# Substitutions in a nanobody against squalene synthase HpnD

The target is squalene synthase HpnD from Verrucomicrobiota.

Target sequence: MSDCSPEEITKKSKSNLAFALYGLPKKRRTDMVTFYAFCRIVDDLADETEKPKKEREAELLRWKNGIENGFSSPNEIQLRIEDLINRHGIERELFIDLIRGMEMDLNGEAYETFDDLKLYCYRVASVVGLISLKLFGANFERSMDYAINLGYALQLTNIIRDLAEDYSLGRVYLPHEEIVSFGLSNNTLVESSGSKSFLELMKFQAERADVFYNIANEKLPPEDFRALKTARSMGKIYRSLLTKMKKDNFRVVEKRYRINSFKKIFLMIVS

Starting nanobody, numbered sequentially along its chain: DVQLQASGGGSVQAGGSLRLSCVASQNISSFYGMGWYRQVPGSQRERVALISPTKIDYAGSVEGRFTISRDNAKNSIYLQMNNLKPEDSAVYYCRAATINSYWGQGTQVTVSS

The two are predicted to dock like this:
């Protein structure tokens, strides 16, 4: 059956997001599990599955319409998402923006400039952070800049880490303008691994991600420090991953850069 | 922040020439790339020309007609536009690609038949 509970969907996932959710207090974990399951469902629709693209487009549209206007025959996850939205007073536009980000992935959009990539990062990562502020009980107005900038940093780190995997699926997220500026091309990007131009391009991407980690840290209000412990821990985990990639001169073609589940648990405990 | 001041737009008949200028508020030698984009209302901005320490790149539609150049002493880039066509009509934006993204205000180029 394809109608898994949110808990089943979350348990099957091995993403870094699922790891971070494991460390939440039990009460907040249930809400975050529901939200994570929604994220997995819409992300799977965007990724290449065995379903035809037109069917996946239609399902994303049904989700978007249902979030905006209500579901006529809601399944379990849809009922729980509606309940979550209402209980936490979450702006429905945030969920709609997340779906728009998935539509960008479904359509294989290319990004000419960082402005274009940044909009994508906002929709798929910063919006997740904004919704999570409501679920963590943080002050939305004071912490929204923290969430937005951490989202940028996390997604840029993922784009660096997953360069070779994305490339094998026909996707290049790095802005074309920047690839060209470093004397490279989309067609030969992965083949250029190990070259000076490739290293300099990747250093540039990592420097940008570090800037957003720093901005996020500056924007973290002290009064939300405890409420945002899980988000801060995920930030530390991903920044540690970025540091490892920098130390290794971005060997993203030769190896997978990972922080295992035990290390993430340890980082959460000591933080 | 980097401020970019673009100038040199105007109206010209097809076959004519214009020279765009863009002055940056900071030393441009540290930028990874600078360039010109153009936008027709209702369309996405498109890259016209790009200059970096290692590369000059042109859109296929302007190659051979447009020349981008850089003067580090004046913190400026230029776009010499020759043999202009009506389809070159657009707002032209100067751009600096650093860790952040910076855009000039834009200058209108109008090419009449």
């Amino acid at each position: 059956m394809s109608d898994c509970s949110p808990e089943e969907i979350t348990k099957k996932s091995k993403s870094n997001l699922a790891f971070a959710l494991y460390g939440l207090p039990k009460k907040r974990r249930t809400d975050m599990v529901t939200f994570y399951a929604f994220c997995r469902i819409v992300d799977d629709l965007a990724d290449e599955t065995e379903k035809p693209k037109k069917e996946r487009e239609a399902e994303l549209l049904r989700w978007k319409n249902g979030i905006e206007n209500g579901f006529s025959s809601p399944n379990e996850i849809q009922l729980r998402i509606e309940d979550l939205i209402n209980r936490h007073g979450i702006e429905r536009e945030l969920f709609i923006d997340l779906i728009r980000g998935m539509e960008m992935d479904l359509n294989g959009e290319a990004y000419e400039t960082f402005d274009d990539l940044k909009l994508y990062c906002y929709r798929v990562a910063s919006v997740v952070g904004l919704i999570s502020l409501k679920l963590f009980g943080a002050n939305f107005e004071r912490s929204m800049d923290y969430a937005i900038n951490l989202g940028y940093a996390l997604q840029l780190t993922n784009i660096i880490r997953d360069l070779a995997e994305d490339y094998s699926l026909g996707r290049v997220y790095l802005p074309h303008e920047e690839i060209v500026s470093f004397g490279l091309s989309n067609n030969t990007l992965v083949e250029s691994s190990g070259s000076k131009s490739f290293l300099e391009l990747m250093k540039f991407q990592a420097e940008r991600a570090d800037v957003f980690y720093n901005i996020a840290n500056e924007k973290l209000p002290p009064e939300d420090f405890r409420a945002l412990k899980t988000a801060r821990s995920m930030g530390k985990i991903y920044r540690s991953l970025l540091t490892k990639m920098k130390k290794d001169n971005f060997r993203v073609v030769e190896k997978r850069y990972r922080i295992n589940s035990f290390k993430k648990i340890f980082l959460m405990i000591v933080s | 922040d980097v401020q970019l001041q673009a100038s040199g737009g105007g109206s010209v008949q097809a076959g004519g020439s214009l020279r765009l200028s863009c002055v940056a508020s900071q030393n441009i030698s540290s930028f990874y790339g600078m360039g010109w984009y153009r936008q027709v209302p209702g369309s996405q901005r498109e890259r016209v020309a790009l200059i970096s320490p290692t590369k000059i790149d042109y859109a296929g539609s302007v190659e051979g007609r447009f020349t981008i150049s850089r003067d580090n002493a004046k913190n400026s880039i230029y776009l010499q536009m020759n043999n202009l066509k009506p389809e070159d009509s657009a707002v032209y934006y100067c751009r600096a690609a650093t860790i952040n993204s910076y855009w000039g205000q834009g200058t209108q180029v109008t090419v009449s038949s």

All structures and effects on binding here come from computational predictions of the interface, not from measurements.

## 1. Positions 50 and 98

The starting nanobody, our first template, receives threonine in place of Leu50 and methionine in place of Thr98. In CDR2, Leu50 rests against target Val180 and Ser181; in CDR3, Thr98's backbone hydrogen-bonds to target Arg208.

Predicted affinity decreases sharply, and no reliable binding pose emerges. Threonine may be too short and polar to reproduce leucine's packing.

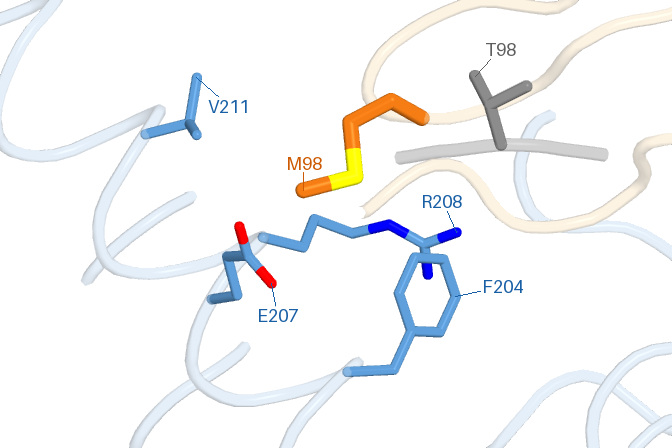
Methionine (orange) in place of Thr98 (gray), with target Phe204, Glu207, Arg208 and Val211 (blue). Throughout, dashed lines are the polar contacts of just the one model drawn; the description keeps to bonds found in a majority of the models.

## 2. Positions 50, 52 and 101

This variant has phenylalanine in place of Leu50, aspartate in place of Ser52 and alanine in place of Ser101. Near Leu50, Ser52 hydrogen-bonds to target Ser181's backbone, while CDR3's Ser101 grazes target Phe114 and Asp115.

A large decrease in predicted affinity follows. The pose is uncertain, but added bulk and charge could disturb CDR2's fit.

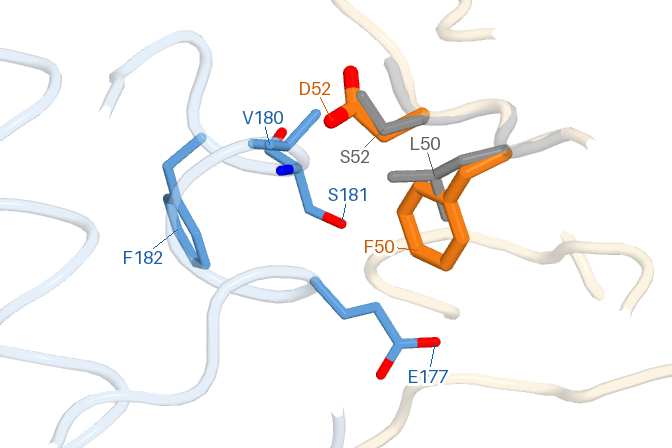
Phe50 and Asp52 overlaid on the template, with target Val180 and Ser181.

## 3. Positions 50 and 95

Serine goes in place of Leu50, and lysine in place of Arg95, a CDR3 residue that contacts target Thr113 and forms salt bridges with Asp115 and Glu177.

Predicted affinity decreases steeply, leaving no dependable pose. Lysine keeps the charge, so the cost may lie in losing arginine's forked tip, leucine's packing, or both.

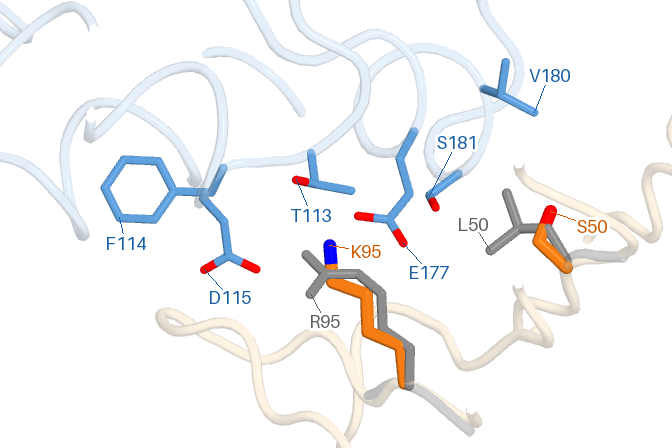
Lys95 and Ser50 overlaid on the template, with target Asp115, Glu177 and Val180.

## 4. Positions 32, 52 and 95

Next come glutamate in place of Tyr32, arginine in place of Ser52 and serine in place of Arg95. Tyr32, in CDR1, lies against target Phe182 and Phe204.

Predicted affinity decreases greatly. The new contacts are unclear, but glutamate probably suits aromatic neighbours poorly, and serine cannot form Arg95's salt bridges.

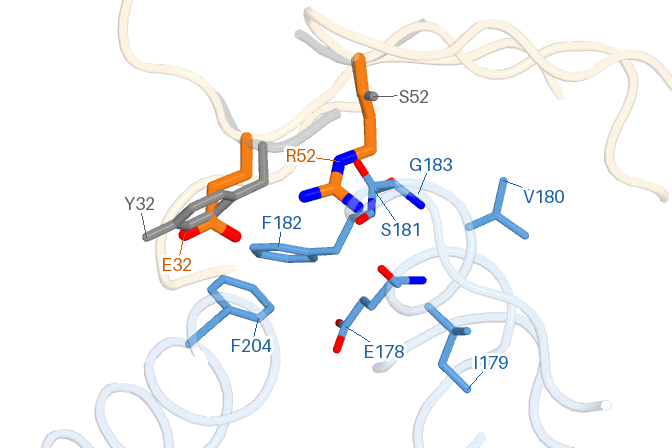
Glu32 and Arg52 overlaid on the template, with target Ser181, Phe182 and Phe204.

## 5. Positions 50, 99 and 101

The variant carries valine in place of Leu50, methionine in place of Ile99 and asparagine in place of Ser101. CDR3's Ile99 nestles against the target's helical Phe204, Glu207, Arg208 and Val211.

The decrease in predicted affinity is large, and the pose unresolved. Valine and methionine remain hydrophobic, hinting that shape matters, though asparagine could also be responsible.

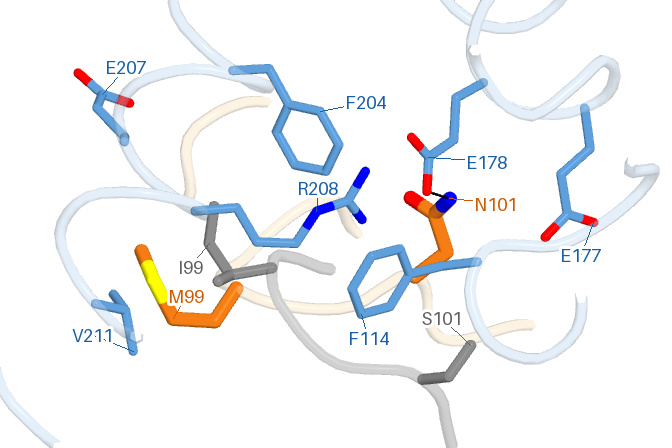
Substituted Met99 and Asn101, with target Phe114, Phe204 and Arg208.

## 6. Positions 54, 95 and 98

Here isoleucine stands in place of both Thr54 and Thr98, and glutamate in place of Arg95. CDR2's Thr54 only brushes target Ser181.

Predicted affinity decreases markedly, without a credible pose. Glutamate would plausibly repel the target's Asp115 and Glu177.

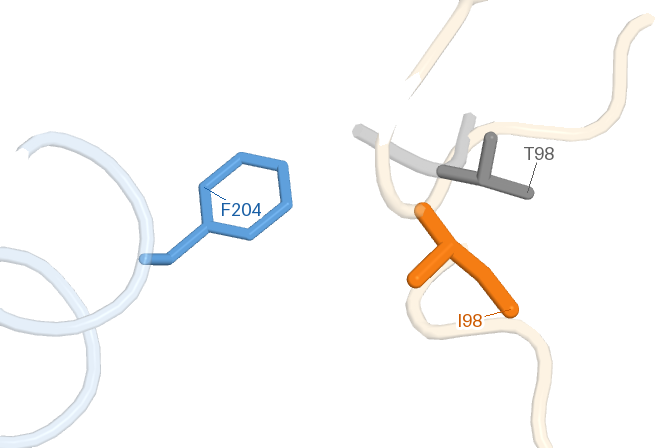
Ile98 overlaid on the template, with target Phe204.

## 7. Positions 32 and 54

Arginine goes in place of Tyr32, beside the target's phenylalanines, and lysine in place of the lightly engaged Thr54.

Predicted affinity increases, and this variant becomes the template. Arg32 still lies against target Phe182 and Phe204. Lys54 contacts target Phe182, hydrogen-bonds to Ser197 and forms a salt bridge with Glu200, while binder Ala97 now meets target Glu177. Lysine's reach and charge may explain the gain, although neither substitution is tested alone.

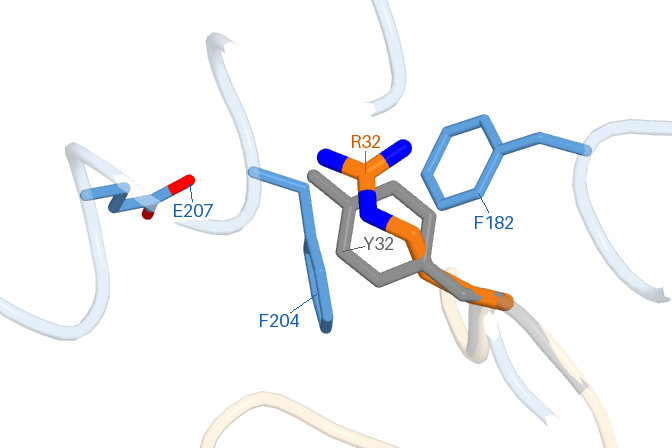
Arginine in place of Tyr32, with target Phe182, Phe204 and Glu207.

## 8. Positions 50, 98 and 99

The template receives phenylalanine in place of Leu50, serine in place of Thr98 and glutamate in place of Ile99. Both outgoing CDR3 residues hydrogen-bond through their backbones to target Arg208.

Predicted affinity decreases sharply. Phe50 contacts target Glu177 and Val180, but Ser98 and Glu99 find no lasting partners. Binder Ser52, Lys54 and Arg95 lose their bonds to target Ser181, Ser197 and Asp115, respectively. Glutamate probably suits isoleucine's largely hydrophobic site poorly, and phenylalanine may displace CDR2.

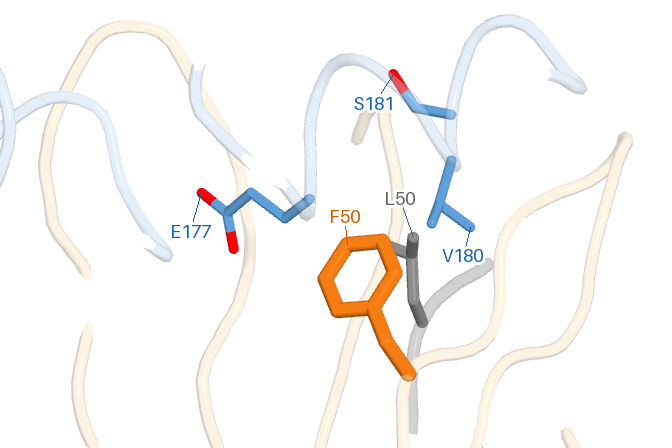
Phenylalanine in place of Leu50, with target Glu177, Val180 and Ser181.

## 9. Positions 30, 33 and 101

This variant puts arginine in place of Ser30, phenylalanine in place of Gly33 and glycine in place of Ser101. Neither CDR1 residue, Ser30 or Gly33, has a consistent contact; Ser101 in this template hydrogen-bonds to target Asp115.

An increase in predicted affinity carries all three forward. Phe33 lies across target Glu177, Glu178 and Ser181, Arg30 stays unengaged, and Gly101 merely skims Asp115. Binder Leu50 trades target Val180 for Glu177. The likeliest benefit is the ring filling space that Gly33 left empty.

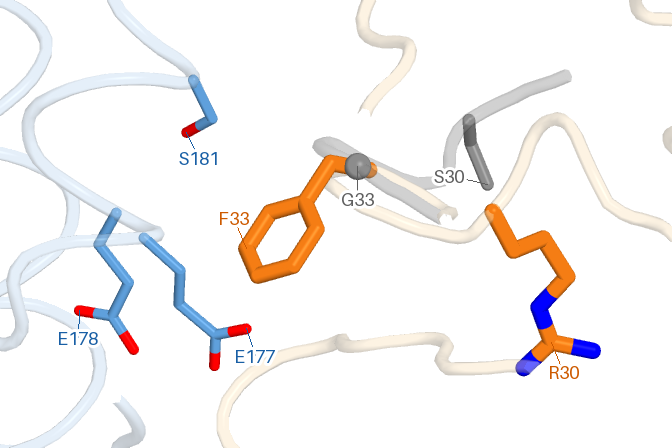
Substituted Phe33 and Arg30, with target Glu177, Glu178 and Ser181.

## 10. Positions 33 and 98

Tyrosine goes in place of both the newly packed Phe33 and Thr98, which now only grazes target Phe204 and Arg208.

Predicted affinity decreases greatly, and the pose becomes unreliable. There may be no room for a hydroxyl at position 33 or a ring at 98.

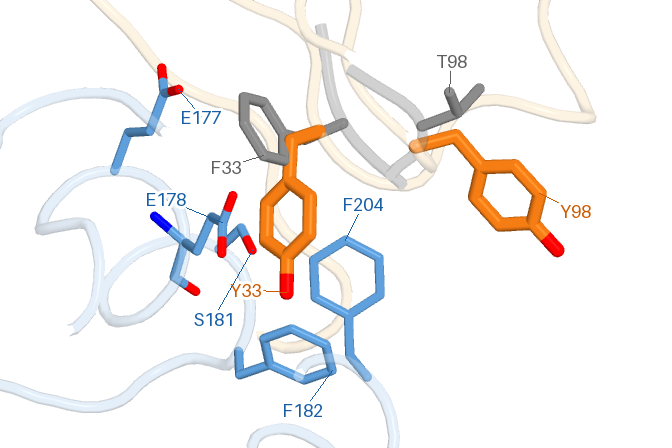
Tyr33 and Tyr98 overlaid on the template, with target Glu178, Ser181 and Phe204.

## 11. Positions 52 and 95

Isoleucine in place of Ser52 and tyrosine in place of Arg95 alter the partners of target Ser181, Asp115 and Glu177.

The result is a steep decrease in predicted affinity, with no settled pose. Losing both serine's hydrogen bond and arginine's charge is a plausible cause.

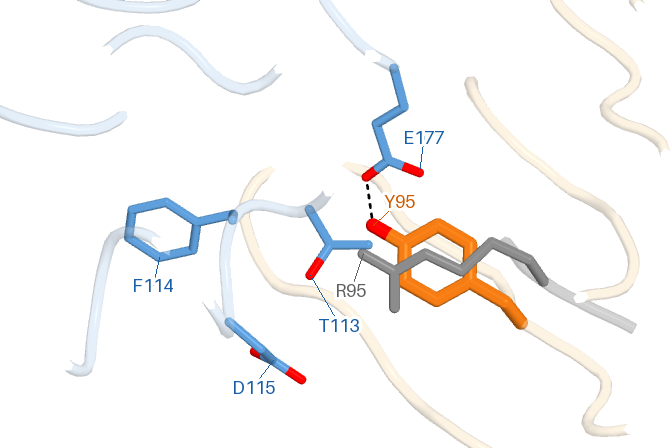
Tyrosine in place of Arg95, with target Thr113, Asp115 and Glu177.

## 12. Positions 95, 98 and 101

The substitutions are asparagine in place of the salt-bridging Arg95, isoleucine in place of Thr98 and phenylalanine in place of Gly101, near target Asp115.

Predicted affinity decreases heavily. Contacts cannot be assigned, but neutral asparagine presumably leaves the target's acids unpaired, and phenylalanine may crowd them.

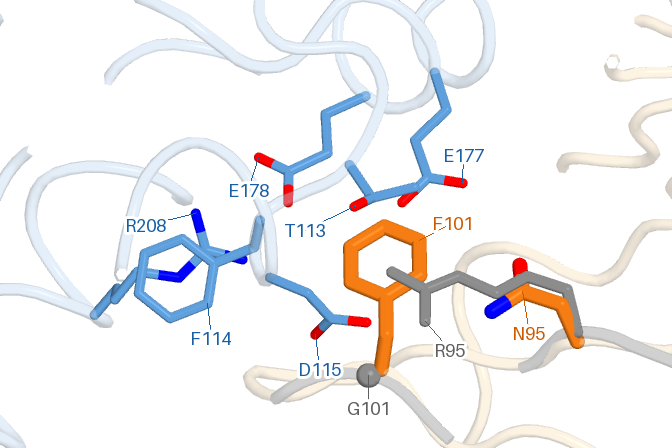
Phe101 and Asn95 overlaid on the template, with target Phe114, Asp115 and Glu177.

## 13. Positions 55 and 98

Valine goes in place of CDR2's Lys55, which rests on target Gly183, and aspartate in place of the loosely engaged Thr98.

Predicted affinity increases, so both join the template. Val55 brushes target Val180 through Gly183, Asp98 only skims target Phe204 and Arg208, and binder Ile99 regains contact with target Glu207. Aspartate might benefit from Arg208's charge, but the contacts do not clearly explain the gain.

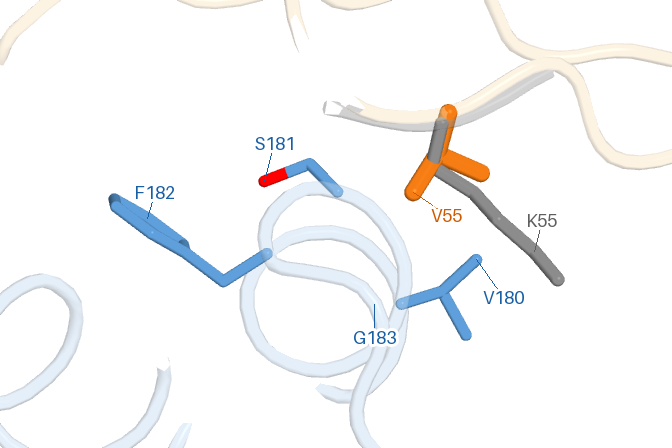
Valine in place of Lys55, with target Val180 through Gly183.

## 14. Positions 55 and 95

This variant has alanine in place of the peripheral Val55 and methionine in place of Arg95, still paired with target Asp115 and Glu177.

Predicted affinity decreases sharply, with no trustworthy pose. Methionine offers length without charge, again suggesting that the salt bridges matter.

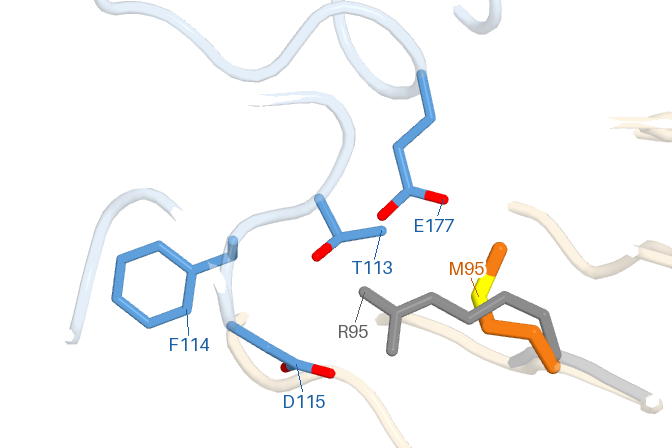
Met95 overlaid on the template, with target Thr113, Asp115 and Glu177.

## What the predictions favor

Variant 13 is the best design, with predicted affinity far above the start. It carries Arg30, Arg32, Phe33, Lys54, Val55, Asp98 and Gly101.

Final sequence: DVQLQASGGGSVQAGGSLRLSCVASQNISRFRFMGWYRQVPGSQRERVALISPKVIDYAGSVEGRFTISRDNAKNSIYLQMNNLKPEDSAVYYCRAADINGYWGQGTQVTVSS

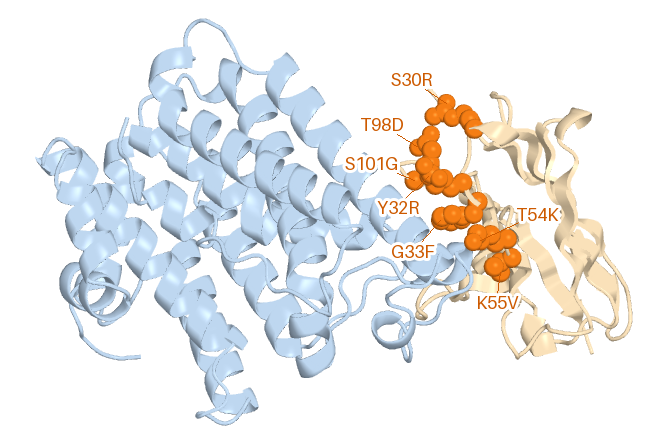
The final complex, with the target pale blue, the binder pale orange and substituted side chains as orange spheres.

The predictions favor arginine at binder position 95 for target Asp115 and Glu177, branched hydrophobic Ile99 against the target's Phe204–Val211 stretch, and hydrophobic Leu50 with small, hydrogen-bonding Ser52 beside target Ser181. Framework residues, never varied, add polar contacts: Tyr37 and Arg47 to target Glu112, and Trp103 to target Asp115.

Predicted gains accompany phenylalanine at binder position 33 and long, positive side chains at 32 and 54, although Lys54's contacts are not among the final design's firm ones.

The predictions argue against replacing Leu50, Ser52, Arg95 or Ile99, even with similar residues, and against bulk at position 98. Every such variant fares far worse, but always with accompanying substitutions, so each individual preference remains an inference.